# Fitting a nanobody to a helix-turn-helix regulator

This site on a bacterial helix-turn-helix transcriptional regulator poses a problem of mixed chemistry. Its helices carry acidic and basic side chains close together, with small hydrophobic patches between them, so a binder must cover those patches without stranding a charge. All structures and binding effects described here come from computation rather than experiment.

Target: MDKEKLLKKFGEKVKLKRAELKLSQEELAFKCGFDRTYISLVERGLRNTSLSNLSILAEGLNTTISSLTEDL

Starting nanobody: QVQLQESGGGLVQAGGSLRLSCAVSGILVSTADMYWYRQAPGKQRELVAIIFDSGNIKYADSAKGRFTISRDNTKNTVYLQMDNLKPEDTAVYYCNAEDEDGSYWGQGTQVTVSS

Backbone model:
Amino acid sequence: MDKEKLLKKFGEKVKLKRAELKLSQEELAFKCGFDRTYISLVERGLRNTSLSNLSILAEGLNTTISSLTEDL
Amino acid sequence: QVQLQESGGGLVQAGGSLRLSCAVSGILVSTADMYWYRQAPGKQRELVAIIFDSGNIKYADSAKGRFTISRDNTKNTVYLQMDNLKPEDTAVYYCNAEDEDGSYWGQGTQVTVSS
């Protein structure tokens, strides 16, 4: 899987988990300590997140790194 | 500016089918993530289905195998086909669009499934 497709699939996982929690991008950003633009870029597959930010994002989505990266 | 309008709700007997439509203006459905949610009386709103801008689809467990989300880019419309309806599917169904600029909601359409 190329980088662009991987990041797009990851972004869709983030969107799905956020939708299940009924969070706006801004609310998720607030929970994680990110700005909304960062969340938007990640969800659109335009930002390659670090391992540390991945951990913070998983916590904000009430899930684990393992679950969030599954089947990519 | 951006408007979403749901239609196709109504009263149906258990085991029946309905097709909901969400007509969109102000943005293209092909460039947004499109969602269906529902809210039953006294309950929290819950996700039903998503069609992402990529065309990938996800369903909530309650919808799998009975509901189908689709879109028609030429009519700028998203659909929710609901088959084998049950009384517990009774809810107001909302269409939601999300793009890089914001999140937009319709006013909802009532679905009532009688036993």

Numbering is sequential along each chain, not by an antibody scheme. Every swap is made in the binder, on the best design so far, called the template.

## The binding loops along the target helices

Trial 1 is Phe52Val, in CDR2, where the ring rests against the target's Glu12 and Lys15. The predicted effect is strongly negative. No reliable pose emerges, perhaps because valine is too small to cover the hydrocarbon stems of those charged residues.

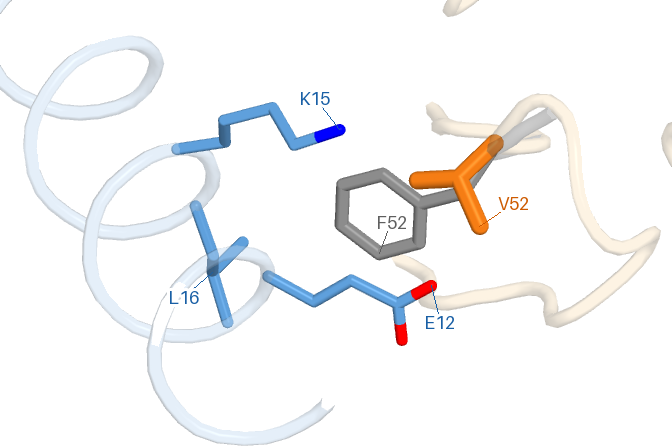
Phe52Val overlaid on the template's pose, with the old side chain gray, the new one orange and target Glu12, Lys15 and Leu16 blue. Each close-up shows one of several predicted models, with close polar atoms joined by dashes; the text goes by what most predictions agree on, which may be fewer bonds.

Trial 2 pairs Asn56His with Glu98Arg. Asn56 hydrogen-bonds to target Glu12, while Glu98, in CDR3, forms a salt bridge with target Arg18 and lies near Glu43. By the model, the variant is far less likely to bind. Its placement is uncertain. Arginine facing Arg18 could be repulsive, but the histidine may also contribute.

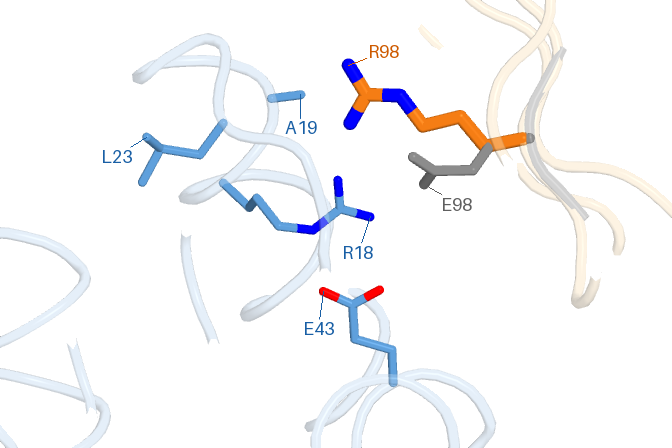
Glu98Arg overlaid on the template's pose, near target Arg18 and Glu43.

Trial 3 combines Ile50Leu and Asp53Ser in CDR2. Ile50 touches target Leu16, and Asp53 pairs with target Lys8, close to Glu12. The result is far inferior by the score, with no dependable pose. Altered hydrophobic shape, a lost charge pair or both could be responsible.

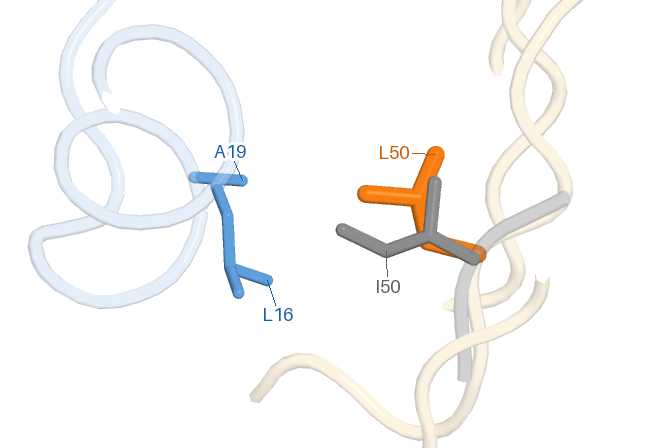
Ile50Leu beside target Leu16 and Ala19.

Trial 4 makes Asp33Asn and Ser54Asp. Asp33, in CDR1, forms a salt bridge with target Lys15, and Ser54 hydrogen-bonds to target Glu12. The predicted effect is strongly negative, and the model cannot place the binder with confidence. Plausibly, it is costly to remove an acid from beside a lysine while adding one beside a glutamate.

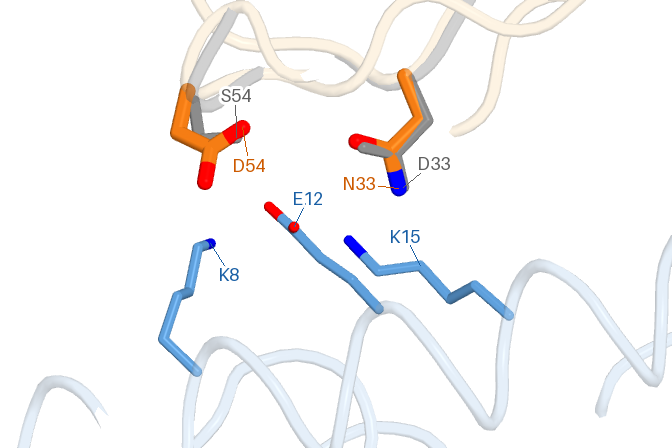
Asp33Asn and Ser54Asp overlaid on the template's pose, near target Lys8, Glu12 and Lys15.

Trial 5 joins Asp33Ser to Glu100Asp, altering the acids that pair with target Lys15 and Arg44, respectively. The score is about level. Ser33 hydrogen-bonds to Lys15, Asp100 keeps the Arg44 salt bridge, and binder Tyr37 gains a hydrogen bond to the backbone of target Ala19. These contacts may offset the lost charge, but neither swap is kept.

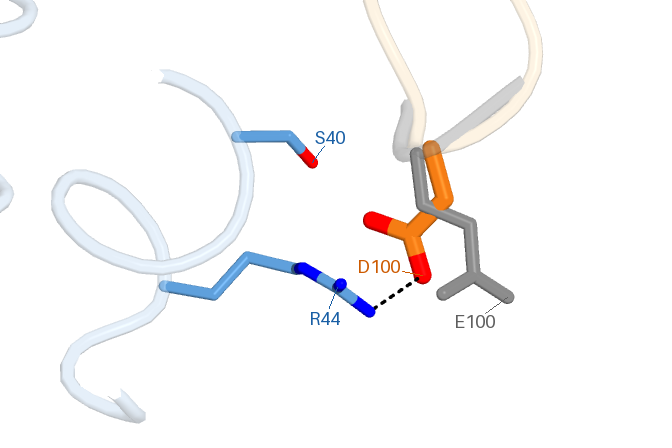
Glu100Asp near target Ser40 and Arg44.

Trial 6, Phe52Arg, again replaces the ring lying on target Glu12 and Lys15. This design is much less likely to bind, by the model, and has no trustworthy pose. Since neither valine nor arginine substitutes well, a broad, uncharged surface seems to matter here.

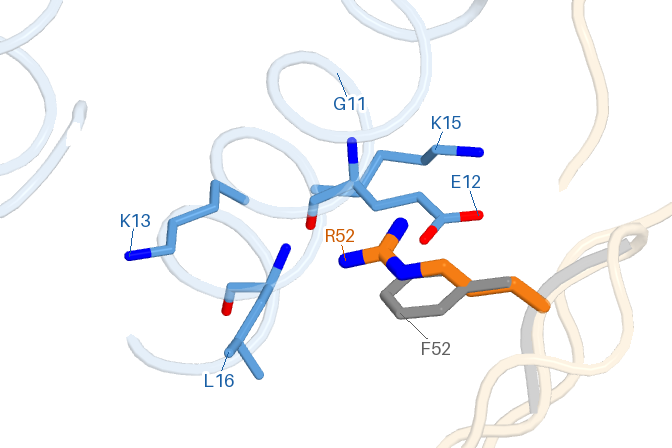
Phe52Arg overlaid on the template's pose, near target Glu12, Lys15 and Leu16.

## Position 35 and the region around target Arg44

Trial 7 is Tyr35Val, at a residue that sits against target Ala19. The predicted effect is positive, and this becomes the template. Val35 makes no lasting contact, and the interface shifts. Binder Thr31 and Asp33 engage target Arg44, and binder Gln44 meets target Lys22, while Leu47 and Ile50 leave target Ala19 and Leu16. Removing the bulky ring may let the binder settle differently.

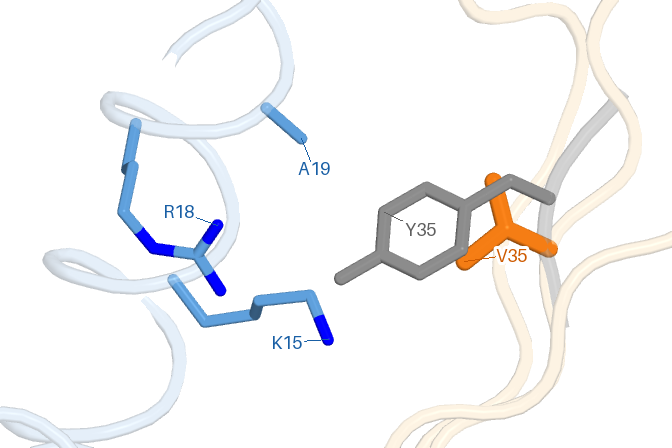
Tyr35Val near target Lys15, Arg18 and Ala19.

Trial 8 tests Glu100Asn. In the new template, Glu100 makes a backbone hydrogen bond with target Ser40. The predicted effect is roughly neutral, so the template stands. Asn100 hydrogen-bonds to target Arg44, and binder Asp33 regains its packing against Lys15. Simply removing the negative charge appears to offer little.

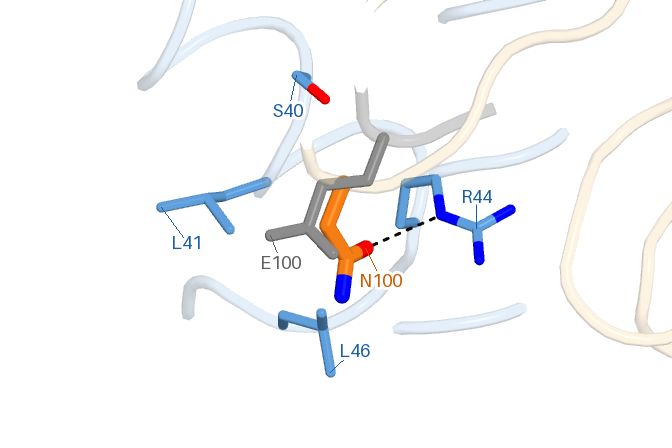
Glu100Asn near target Ser40, Leu41 and Arg44.

Trial 9, Glu100Arg, replaces the same Ser40-bonded glutamate. It proves far superior by the score and is carried forward. Arg100 retains that bond and lies against target Leu41, while binder Glu98 and Asp101 gain backbone hydrogen bonds with target Arg44 and Arg36. Arginine's long stem may supply packing that helps seat the whole loop.

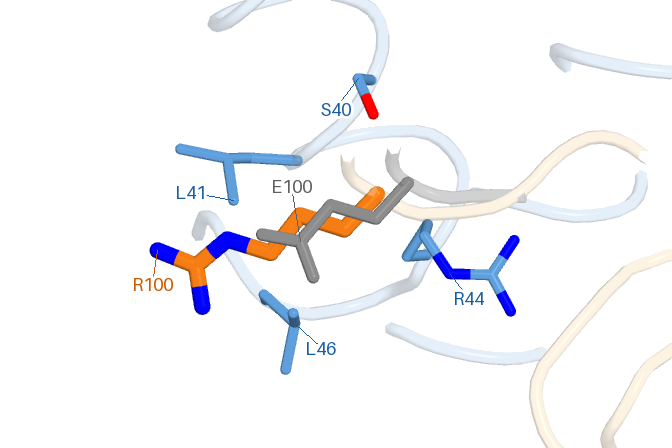
Glu100Arg near target Ser40, Leu41 and Arg44.

Trial 10 is Asp53Thr. Here Asp53 forms salt bridges with target Lys8 and Arg44, despite the nearby Glu12. By the model, the variant is less likely to bind. Threonine only grazes those basic residues, and binder Asp33 also loses its bridge to Arg44. The attractions of Asp53 probably outweigh its repulsion from Glu12.

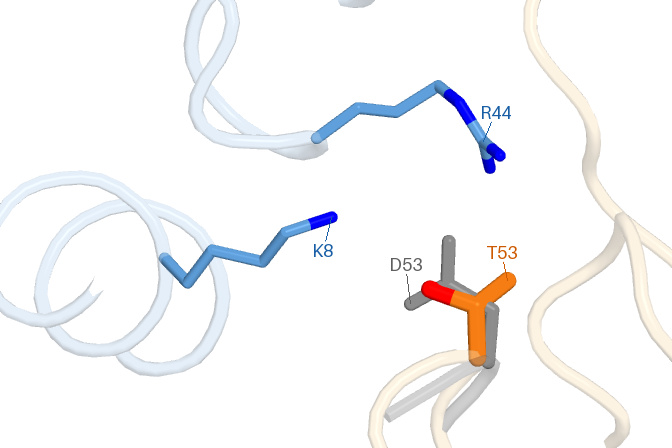
Asp53Thr near target Lys8 and Arg44.

Trial 11, Arg100Pro, replaces the residue touching target Ser40 and Leu41. The predicted effect is sharply negative. Pro100 instead makes a backbone hydrogen bond with target Arg36 and rests on Arg44. Proline lacks both arginine's reach and a backbone NH, and its rigidity may reshape the loop.

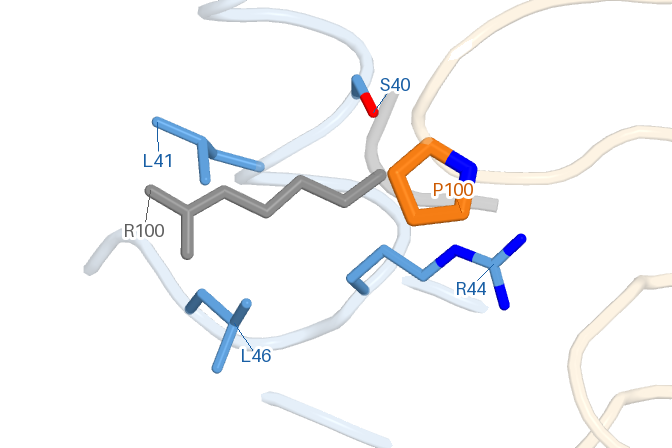
Arg100Pro near target Ser40, Leu41 and Arg44.

## The face over target Lys15, Leu16 and Ala19

Trial 12 introduces Val35Lys and Ile57Lys, at positions with no persistent target contact. The pair is more likely to bind, by the model, and both swaps enter the template. Lys35 lies against target Ala19, while Lys57 makes no steady contact. In the framework, Tyr37 and Leu47 engage Ala19, and Arg45 makes a backbone hydrogen bond with target Lys22. The Thr31, Asp33 and Gln44 contacts acquired in trial 7 disappear. Lysine's slender stem may suit Ala19, although this trial cannot divide the credit between the swaps.

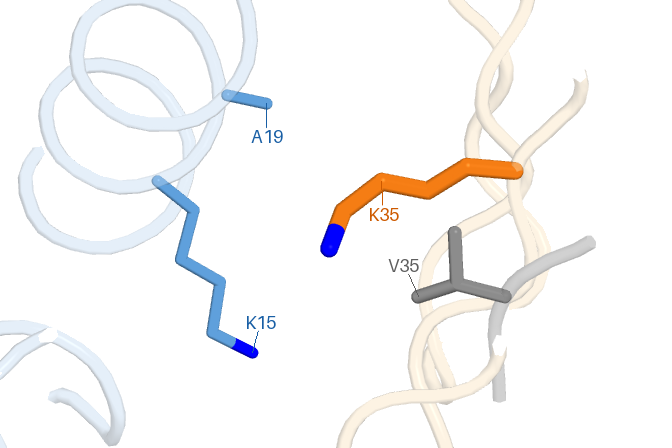
Val35Lys near target Lys15 and Ala19.

Trial 13 combines Asp33Ala and Arg100Gly. Asp33 now pairs with target Lys15, and Arg100 lies against target Arg44 despite their like charges. By the score, the variant is greatly inferior, and no convincing pose is found. Both swaps strip away contacting side chains, and glycine may loosen CDR3, so either could be the cause.

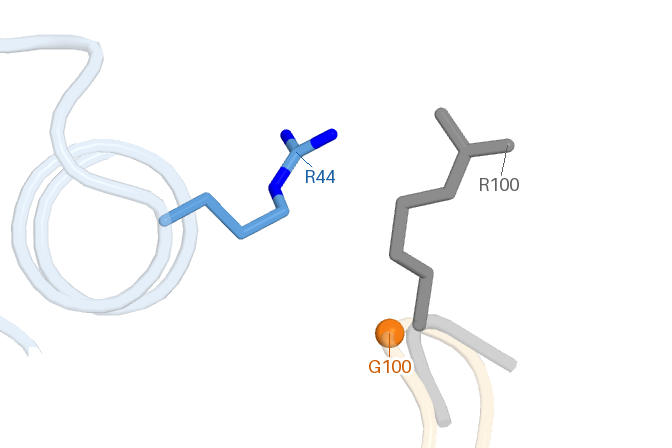
Arg100Gly overlaid on the template's pose, beside target Arg44.

Trial 14 is Lys58Leu, where the lysine rests on target Leu16. The predicted effect is strongly negative. Leucine still touches Leu16 and binder Asn56 gains packing against Glu12, but binder Asp53 loses the salt bridge it now has with Lys15. The branched side chain may displace CDR2, though the contacts do not fully explain so large a drop.

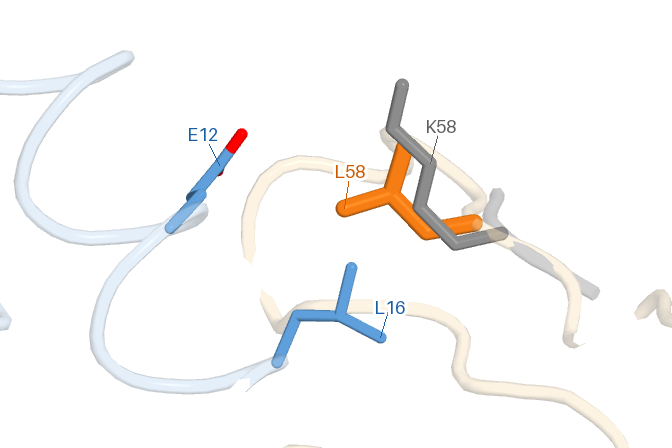
Lys58Leu near target Glu12 and Leu16.

Trial 15, Lys35Pro, changes the side chain lying on target Ala19. The model makes this design far less likely to bind. Pro35 has no stable contact, the framework loses its hydrogen bonds with target Ala19 and Lys22, and the contacts acquired in trial 7 return. Valine was tolerated in that arrangement, so proline may carry the added cost of disturbing the binder's strand.

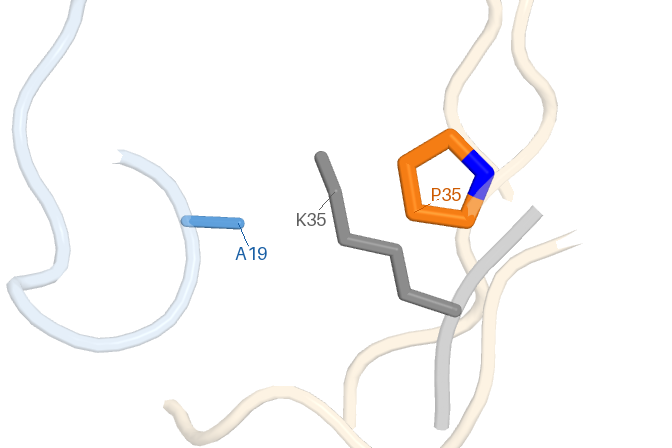
Lys35Pro beside target Ala19.

## The contacts with target Glu12 and Arg44

Trial 16 is Ser54Tyr, at the hydroxyl that hydrogen-bonds to target Glu12. It is far inferior by the score. Tyrosine preserves the bond, but binder Asp53 is no longer close to Glu12 and loses its salt bridge with Lys15. The larger side chain probably pushes this part of the loop out of position.

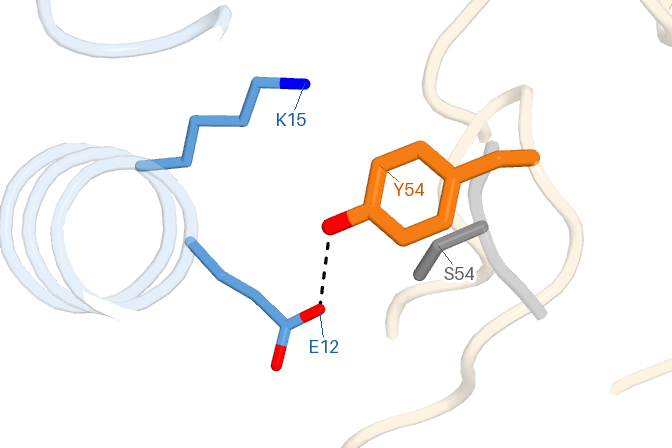
Ser54Tyr near target Glu12 and Lys15.

Trial 17, Arg100Tyr, replaces the arginine resting on target Arg44. The predicted effect is negative. Tyr100 still lies against Arg44 and adds a backbone hydrogen bond with target Arg36, with the like-charge pairing gone. These contacts do not explain the decline.

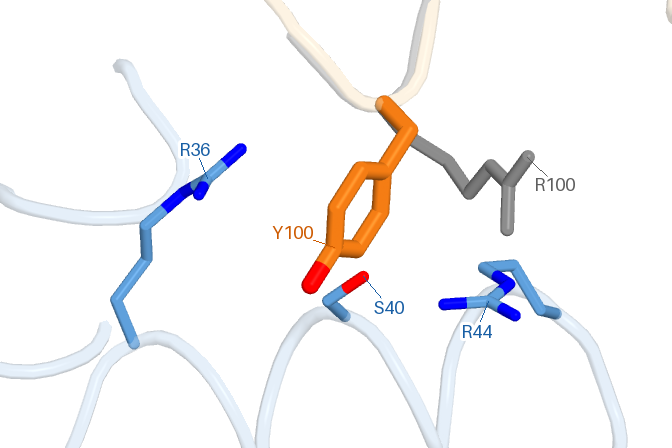
Arg100Tyr near target Arg36, Ser40 and Arg44.

## What the target wants from a binder

The best design is the template from trial 12, which differs from the start by Tyr35Lys, Ile57Lys and Glu100Arg. It is far superior by the score, and its interface is predicted with confidence.

Final nanobody: QVQLQESGGGLVQAGGSLRLSCAVSGILVSTADMKWYRQAPGKQRELVAIIFDSGNKKYADSAKGRFTISRDNTKNTVYLQMDNLKPEDTAVYYCNAEDRDGSYWGQGTQVTVSS

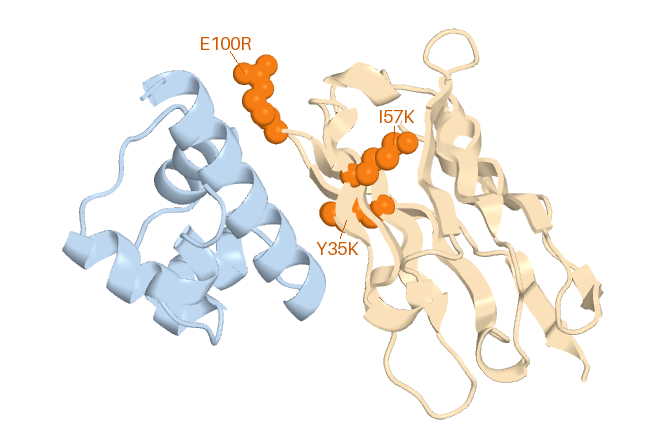
The final complex, with the target pale blue, the binder pale orange and the side chains that differ from the start as orange spheres.

The predictions favor a CDR2 with aromatic Phe52 across target Glu12 and Lys15, small polar Ser54 and Asn56 bonding to Glu12, and Lys58 on Leu16. Acidic Asp33 and Asp53 meet target Lys15, and Glu98 meets Arg18, though the evidence for positions 33, 56 and 98 comes only from paired swaps.

Around target Ala19, Glu20 and Lys22, the binder's Tyr37, Arg45 and Leu47 provide framework contacts. Beside them, the model prefers the long, flexible Lys35, which was introduced only together with Lys57. At position 100 it favors arginine, even next to target Arg44.

The predictions argue against proline at 35 or 100, a small or charged residue at 52, loss of the acid at 53, bulk at 54 and leucine at 58. Keeping a residue's own contact is not always enough, since a swap can also cost its neighbours theirs.